# Designing a minibinder against a nuclear transport factor 2 family protein from Betaproteobacteria bacterium

Target sequence: MPHSLADKQAINDLVSRYNMAMDHAQANDWADTFTGDGELNIDGKTIAKGRAALVAMVENAAKGTYRGRHWVCNALIDGEGDTARLRMYVLSFNIVEGITPRVMGEYDDKLVRVNSEWKFKQRNITFVAGKSGIVR

Starting binder sequence: MAKKDFTDEQLEDAAERLVLAARFMGMDPDPEDLEIMSGLAAGLLATTPGDDNKPSPESLALFVEYFRELRAQ

Predicted structure:
Amino acid sequence: MPHSLADKQAINDLVSRYNMAMDHAQANDWADTFTGDGELNIDGKTIAKGRAALVAMVENAAKGTYRGRHWVCNALIDGEGDTARLRMYVLSFNIVEGITPRVMGEYDDKLVRVNSEWKFKQRNITFVAGKSGIVR
Amino acid sequence: MAKKDFTDEQLEDAAERLVLAARFMGMDPDPEDLEIMSGLAAGLLATTPGDDNKPSPESLALFVEYFRELRAQ
Repeated sequence: MPHSLADKQAINDLVSRYNMAMDHAQANDWADTFTGDGELNIDGKTIAKGRAALVAMVENAAKGTYRGRHWVCNALIDGEGDTARLRMYVLSFNIVEGITPRVMGEYDDKLVRVNSEWKFKQRNITFVAGKSGIVR
Repeated sequence: MAKKDFTDEQLEDAAERLVLAARFMGMDPDPEDLEIMSGLAAGLLATTPGDDNKPSPESLALFVEYFRELRAQ
């Protein structure tokens, strides 16, 4: 079955909840945007999997001095039924000292609909600006 | 024991995962930070159960915390 307009709206709401929770250090609300076995992958490497690891990512980030805002665009939603592929661009800003671009990234996500809610099964991030591991 | 005797590739992979996790958490490691993370790589790998030789996600978060503490010294 093709995705309805309501499905597409719910997926966009999911994305907003993810970013708002991350940017305001709401670790449990952030982890709730993932399935219970959800994965955060960066440049092909799994960085967090499952609720405990996902919560720890945001709780650890909150211990630092970094304060950020994530700006996303170019949502492409593909697939049908209870699964979806979501592609987006993201630009994060550091707002501690004015408004400074920090990371340009690309999302290529696997979403699932579980109990009438869309959630991230996998969020696959590519850090486009700045090379991970460029100093070896 | 192979798990205790990590290859350069395994150590580099673990250090890269620490860098990626740290960047996600809002840190931008500089060259001195990368040296600290390389020093943590063997310990990170040693916390992994079994023969996988890849750090667990829980260990990644813990070792980013260790990195932050070492950086602050």

All structures and changes in binding described here are computed from modelled interfaces, and none has been measured.

## Step 1: Glu16→Asp/Leu20→Lys/Arg68→Gly

This triple mutation is predicted to destabilize the complex severely, and the model cannot place the binder reliably. In the parent sequence, here the starting binder, Glu16 forms a salt bridge with target Lys45. Leu20, a turn further along helix 1, lies against the target's Ile42, Asp43, Lys45, Ile47 and Phe127. Arg68, in helix 3, hydrogen-bonds to target Asn60.

Each mutation could contribute: aspartate has less reach, lysine brings charge to a largely nonpolar patch, and glycine removes a side chain while weakening a helix.

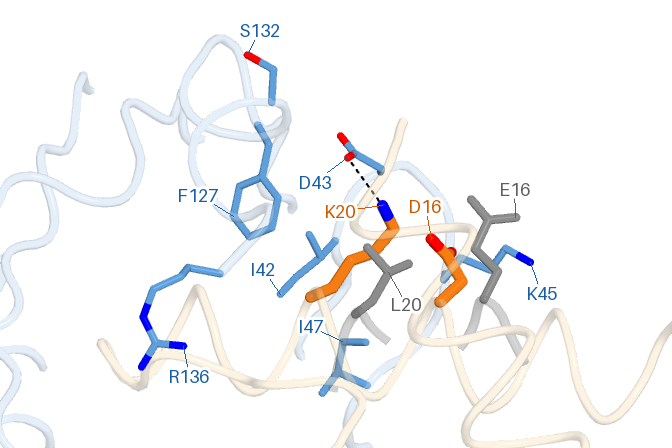
Leu20→Lys and Glu16→Asp, with old side chains in gray, new ones in orange, and target residues including Ile42, Lys45, Ile47 and Phe127 in blue. Here and below, any dashes link polar atoms that lie close in one sampled model; some don't hold up in repeat predictions, and the text doesn't count them.

## Step 2: Phe24→Ile/Met25→Ser/Pro57→Trp

The variant ranks far lower, with no dependable binding geometry. In the parent, binder Phe24 sits in a hydrophobic pocket made by target Met22, Trp30, Leu40, Ile42, Met57 and Ile125. Its neighbor Met25 touches target Met57, Asn60 and Ala61, while Pro57 in helix 3 rests on target Ile47 and Ala48.

Isoleucine and serine probably leave space unfilled, and tryptophan may be too bulky for the proline's place. Their separate effects are unknown.

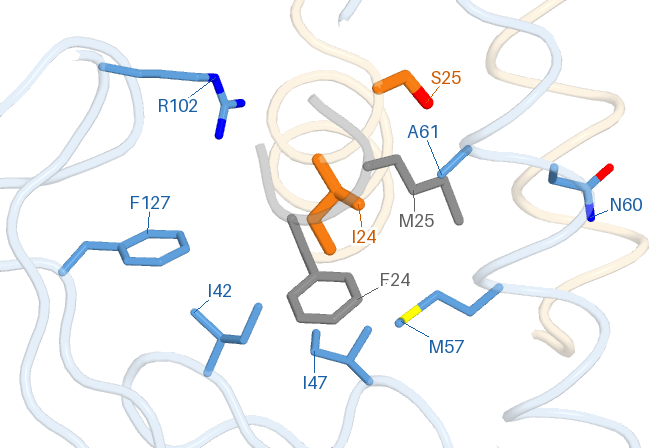
Phe24→Ile and Met25→Ser, with target residues including Ile42, Met57, Asn60 and Ala61.

## Step 3: Glu12→Asn/Val64→Thr

Predicted affinity decreases sharply, and the docking becomes uncertain. Binder Glu12 in helix 1 only grazes target Arg136, and Val64 in helix 3 only grazes target Asn60, so direct contacts do not explain the size of the loss. Both replacements are relatively poor helix formers, which might unsettle the binder's own fold.

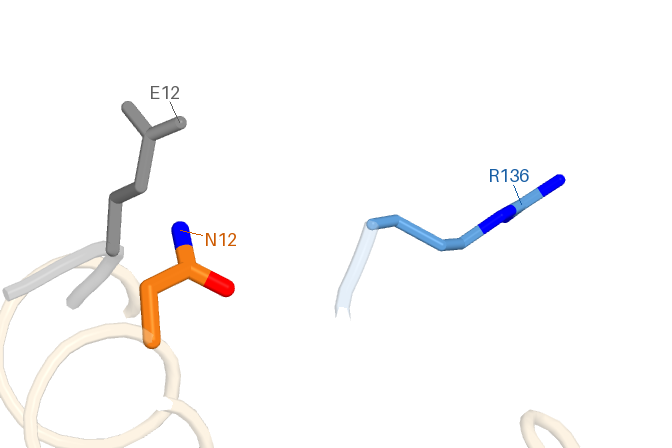
Glu12→Asn, with target Arg136.

## Step 4: Gly26→Glu/Leu60→Tyr

This variant is expected to be a much weaker binder. Gly26, in the loop after helix 1, has little contact with the target. Glutamate there adds a salt bridge with target Arg102 and a hydrogen bond to Ser92. In helix 3, however, Tyr60 fails to keep the contact that Leu60 made with target Ile47.

The binder also moves. Its Phe24 reaches target His70 and Tyr107, but Glu16 and Leu20 lose packing against target Lys45 and Asp43, respectively. Attractive new contacts do not guarantee a better interface overall.

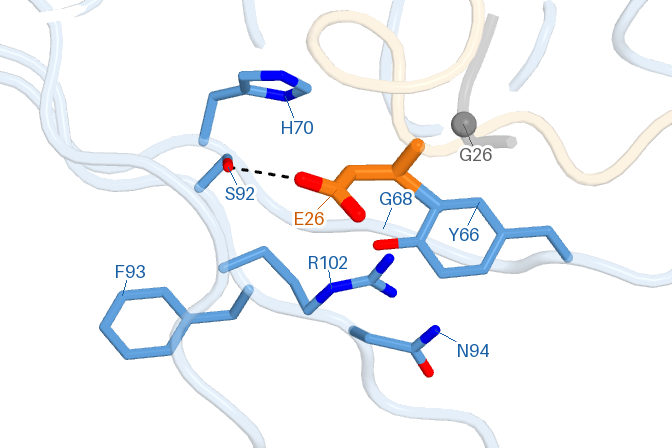
Gly26→Glu, with target residues including Gly68, Ser92, Phe93 and Arg102.

## Step 5: Arg23→Tyr/Met27→Pro

The pair is predicted to be very harmful, leaving no trustworthy model of the complex. Binder Arg23, near the end of helix 1, leans on target Phe127 and hydrogen-bonds through its backbone to Arg102. Met27 in the loop just brushes that same target arginine.

Tyrosine could in principle keep a backbone bond, but may fit differently against Phe127. Proline restricts the backbone and could distort the loop. Either might account for the loss.

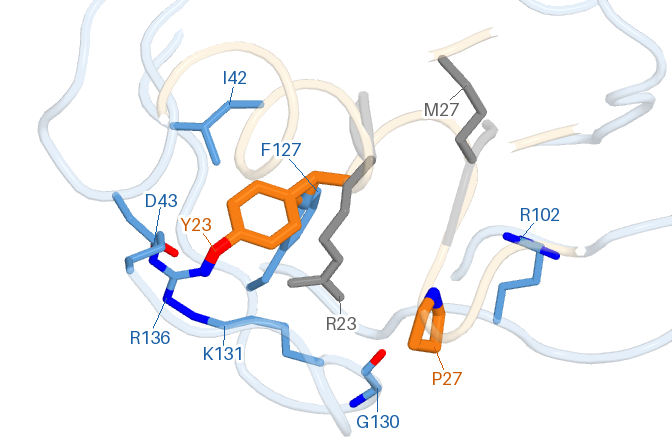
Arg23→Tyr and Met27→Pro, with target residues including Arg102 and Phe127.

## Step 6: Gly43→Val/Leu62→Ile

These mutations are predicted to stabilize the complex, and both are carried into the new parent sequence. Neither binder Gly43 in helix 2 nor its replacement holds a lasting contact with the target. In helix 3, Ile62 comes marginally within reach of target Asn60, where Leu62 made no regular contact. Binder Ala61 gains packing against target Met57, while Arg68 loses a hydrogen bond to Asn60.

Such small changes hardly explain the gain. Replacing a flexible glycine may firm up the helices, although neither mutation is tested alone.

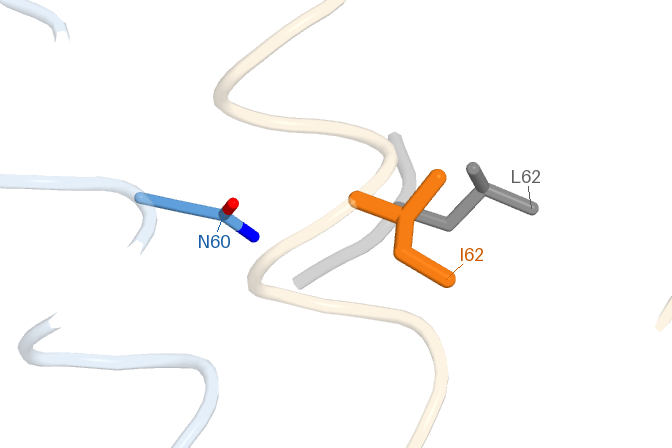
Leu62→Ile, with target Asn60.

## Step 7: Phe24→Tyr/Met27→Phe/Leu70→Phe

The variant ranks well below the new parent. Binder Tyr24 keeps the pocket contacts of phenylalanine, and its hydroxyl adds a hydrogen bond to target Tyr18. Phe27, like the methionine, scarcely reaches target Arg102, and position 70 in helix 3 stays off the interface.

The losses appear along helix 3: binder Ala61 gives up its backbone hydrogen bond to target Asn60, and Glu65 its salt bridge with target Lys63. These may outweigh the new bond in the pocket.

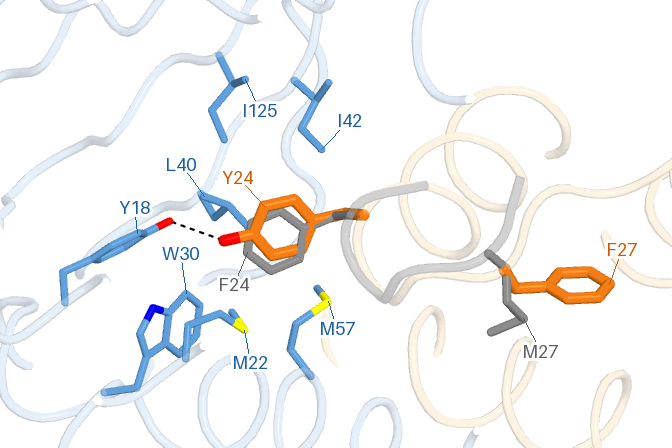
Phe24→Tyr and Met27→Phe, with target residues including Tyr18, Met22, Trp30 and Ile125.

## Step 8: Phe24→Tyr/Met27→Phe

Without the mutation at position 70, predicted affinity still decreases steeply. Binder Tyr24 again bonds to target Tyr18, Phe27 again finds almost nothing to touch, and helix 3 loses the same links to target Asn60 and Lys63. Leu70→Phe is therefore not needed for the drop seen in step 7. In this setting, the aromatic pair is enough.

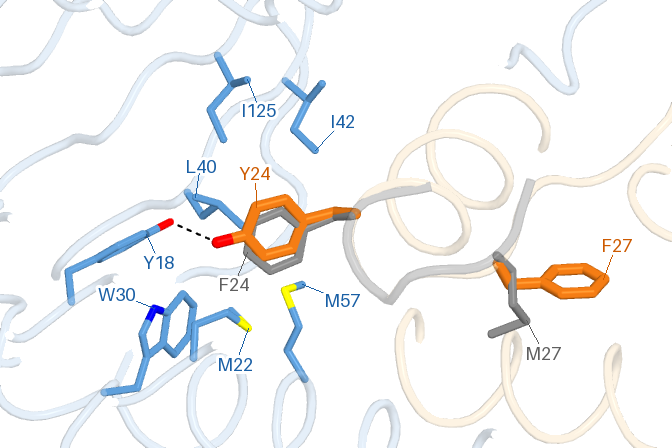
Phe24→Tyr and Met27→Phe, with target residues including Tyr18, Leu40, Ile42 and Met57.

## Step 9: Phe24→Tyr/Ile62→Ala/Arg68→Leu

This combination is expected to give a far weaker binder. Tyr24 makes the same pocket contacts as in the previous step, and Ala62, like isoleucine, only skims target Asn60. Binder Arg68 had hydrogen-bonded to the backbone of target Asn60 and lain against Lys63 and Gly64. Leucine is shorter, has no side-chain donor, and keeps just a faint touch on Asn60.

Losing that support plausibly hurts, but the tyrosine or the smaller residue at 62 may also contribute.

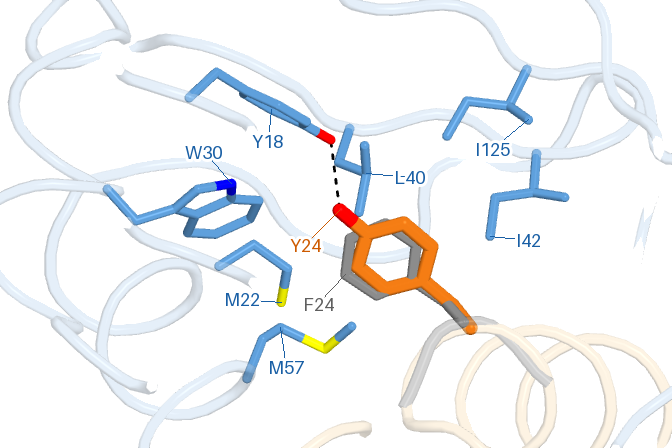
Phe24→Tyr, with target residues including Tyr18, Met22, Trp30 and Leu40.

## Step 10: Glu16→Asp/Asp28→Tyr/Pro29→Phe

The mutations are predicted to destabilize the complex greatly, and no convincing arrangement emerges. The parent pairs binder Glu16 with target Lys45, and binder Asp28 in the loop with target Arg102. Shortening one acid and removing the other puts both salt bridges at risk. Binder Pro29 hardly meets target Ser132, but its rigid ring may help shape the loop.

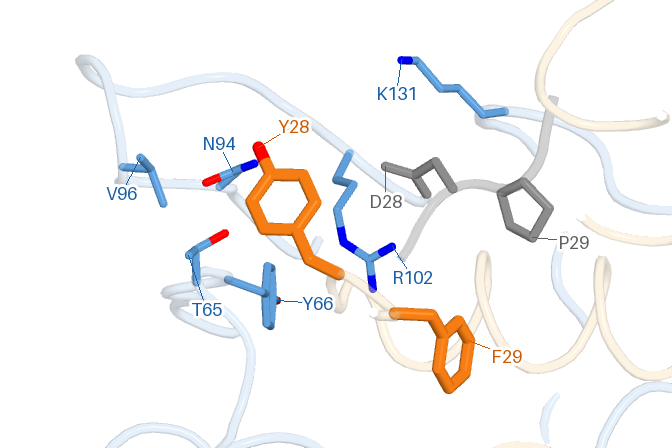
Asp28→Tyr and Pro29→Phe, with the variant laid onto the parent's pose and target residues including Tyr66, Asn94, Arg102 and Lys131.

## Step 11: Leu20→Ala/Met25→Phe/Glu65→Arg

This variant ranks much lower, and the binder changes position. Ala20 retains target Ile42 and Phe127 but misses Asp43, Lys45 and Ile47, which leucine reached. Phe25 lies against target Met22 and Leu40 instead of Met57, Asn60 and Ala61. Arg65 loses the glutamate's salt bridge with target Lys63, as expected from a charge reversal.

As in step 4, binder Phe24 gains target His70 and Tyr107, yet this apparently cannot offset the losses elsewhere.

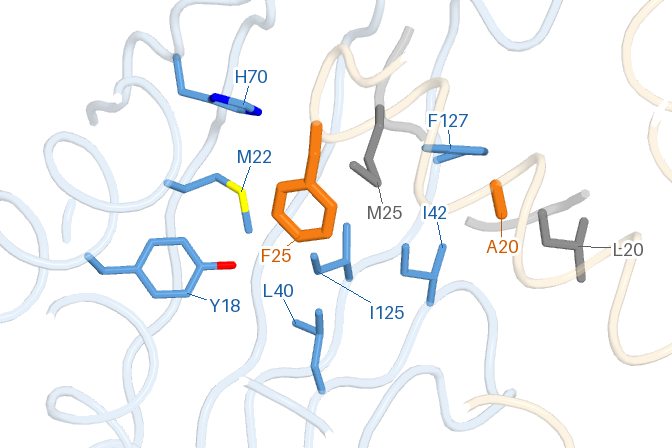
Met25→Phe and Leu20→Ala, with the old binder laid onto the new pose and target residues including Met22, Leu40, Ile42 and Phe127.

## Step 12: Pro49→Tyr/Arg71→Gln

The pair is predicted to be harmless, ranking about level with the parent, which is retained. Neither residue at binder position 49, in helix 2, engages the target consistently. Gln71 in helix 3 lightly touches target Gly133 and Ile134, where arginine had no stable partner.

The binder nevertheless shifts. Its Phe24 gains a backbone hydrogen bond to target His70 and, with Arg23, meets target Val103, while Leu20 leaves target Asp43 and Phe127. Gains and losses seem to balance.

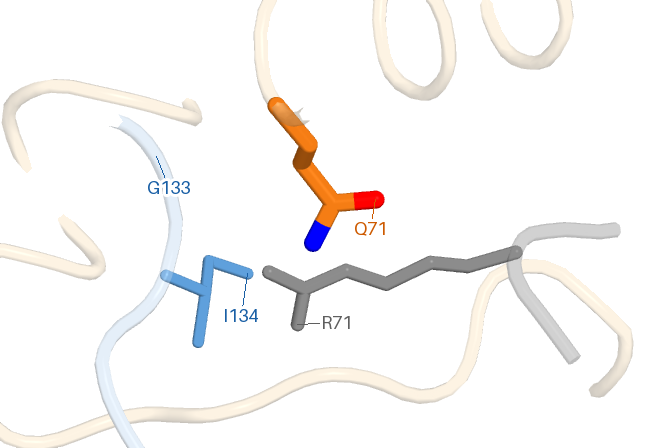
Arg71→Gln, with the old binder laid onto the new pose and target Gly133 and Ile134.

## Step 13: Glu12→Asp/Phe24→Leu/Glu58→Tyr

Predicted affinity decreases by a large margin. Binder Leu24 keeps target Leu40 and Ile42 but no longer reaches Met22, Trp30, Met57 or Ile125. In helix 3, Tyr58 settles against target Ala52, Ala53 and Ala56, where glutamate made little contact. Position 12 remains away from the target.

The underfilled pocket is the likeliest cause, suggesting that extra surface packing is a poor substitute for a buried ring.

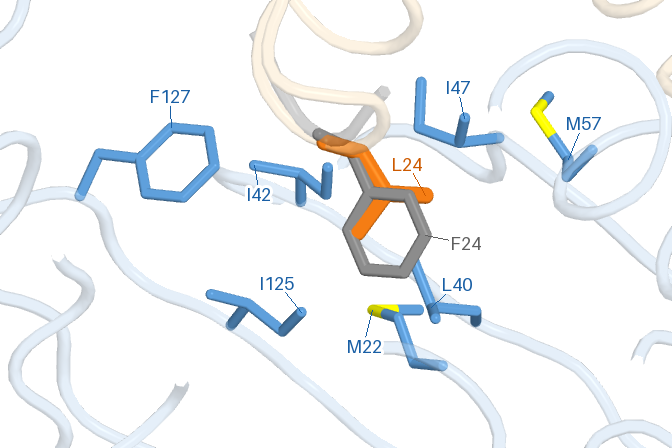
Phe24→Leu, with target residues including Met22, Leu40, Ile42 and Ile125.

## Step 14: Phe24→Tyr/Met27→Phe/Pro49→Tyr

This variant is expected to be a much stronger binder, and all three mutations enter the parent sequence. The binder takes a new position in which Tyr24 hydrogen-bonds to target Tyr18 and Tyr107, and through its backbone to His70 and Ser92. Its ring leaves target Trp30 and Met57 but gains Tyr18, His70, Tyr107 and Phe127. Binder Phe27 now rests on target Ala61 and Tyr66, and Met25 gains target Met22 and Tyr66.

Tyr49 has no persistent target contact, yet it is the only difference from step 8, which ranked far lower. Replacing the proline may let the binder adopt a shape that seats both aromatic residues. Pro49→Tyr brought no gain alongside Arg71→Gln in step 12, so the benefit appears to depend on the combination.

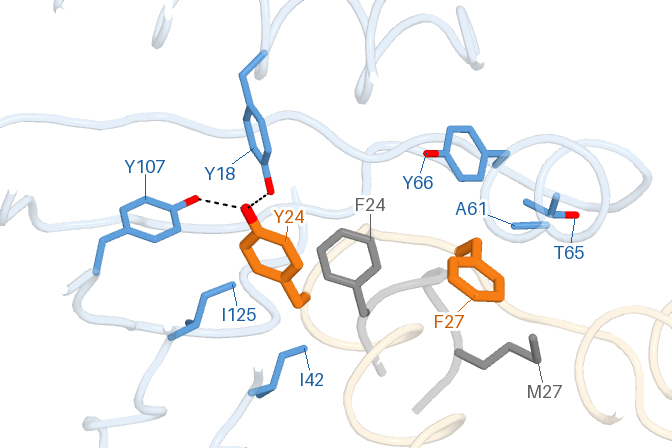
Phe24→Tyr and Met27→Phe, with target residues including Tyr18, Ala61, Tyr66 and Tyr107.

## Step 15: Ala21→Leu/Met25→Gln

Against the new parent, these mutations are predicted to be strongly harmful. Binder Leu21 in helix 1 reaches target Ile47 and Met57, where alanine made only glancing contacts. Polar Gln25 keeps target Tyr66 but loses Met22 and Met57.

The adjoining loop also loses backbone-to-backbone hydrogen bonds, from binder Gly26 to target Arg67 and Gly68, and from binder Asp28 to target Thr65. Added bulk at 21 or poorer packing at 25 may pull the loop out of alignment.

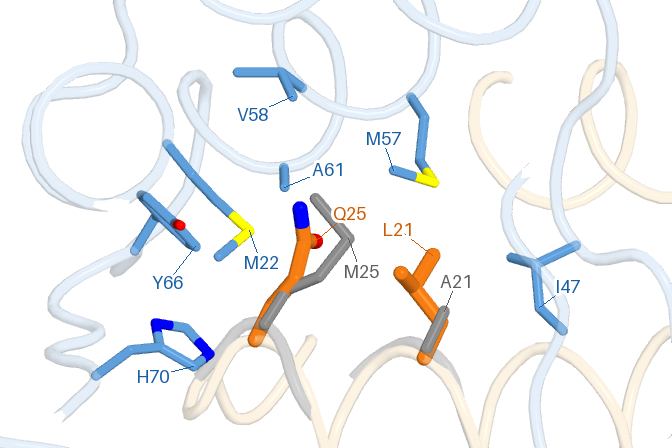
Met25→Gln and Ala21→Leu, with target residues including Met22, Ile47, Met57 and Tyr66.

## Step 16: Arg17→Phe/Tyr24→Met

The variant ranks far lower, and its placement on the target is unreliable. Although binder Arg17 sits near the like charge of target Lys45, it also lies against Lys45 and Ile47 and hydrogen-bonds to the backbone of Thr46. Phenylalanine removes the repulsion but offers no side-chain donor. Methionine at 24 lacks both the ring and the hydroxyl that anchored tyrosine. Either loss could matter.

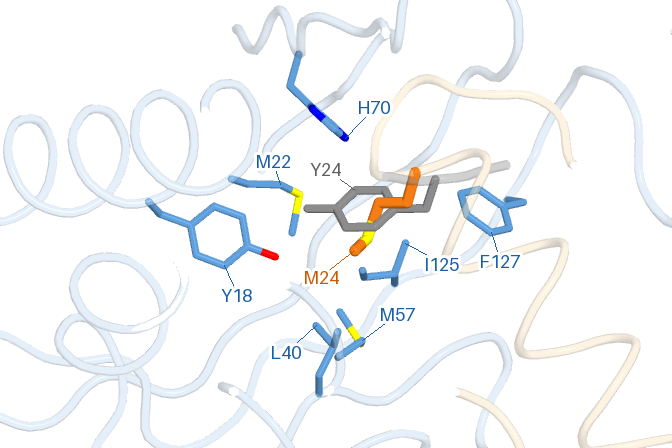
Tyr24→Met, with target residues including Tyr18, Met22, His70 and Ile125.

## The final design

The best design comes from step 14 and carries Phe24→Tyr/Met27→Phe/Gly43→Val/Pro49→Tyr/Leu62→Ile. It ranks far higher than the starting binder, and its interface is predicted with confidence.

Final sequence: MAKKDFTDEQLEDAAERLVLAARYMGFDPDPEDLEIMSGLAAVLLATTYGDDNKPSPESLAIFVEYFRELRAQ

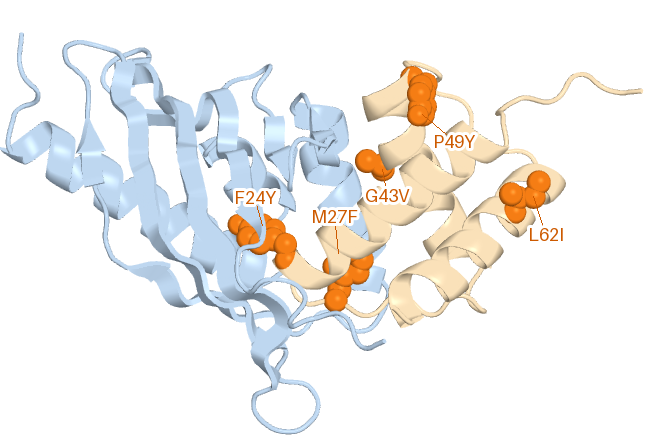
The final complex, with the target in pale blue, the binder in pale orange, and side chains that differ from the start as orange spheres.

## What the target asks of a binder

The predictions favor an aromatic anchor at binder position 24. Tyrosine does best when it can bond to both target Tyr18 and Tyr107, which here occurs with Phe27 and Tyr49 present. Around it, they favor nonpolar side chains: Leu20 against target Ile42 and Phe127, Met25 against Met22, Met57 and Tyr66, and Phe27 against Ala61 and Tyr66. In the final arrangement, binder Val43 and Leu44 in helix 2 add hydrophobic cover over target Met57.

At the edges, the favored design places acidic Asp13 and Glu16 beside target Lys45, and Asp28 beside target Arg102. Binder Arg17 bonds to the backbone of target Thr46, while Gly26 and Asp28 pair their backbones with the target's Thr65 to Gly68 segment.

The predictions disfavor variants with nonaromatic residues at 24, small or charged residues at 20, polar residues at 25, or disrupted backbone pairing in the loop. Since these changes all come with other mutations, the individual preferences remain inferences, and each is best judged together with the position the whole binder adopts.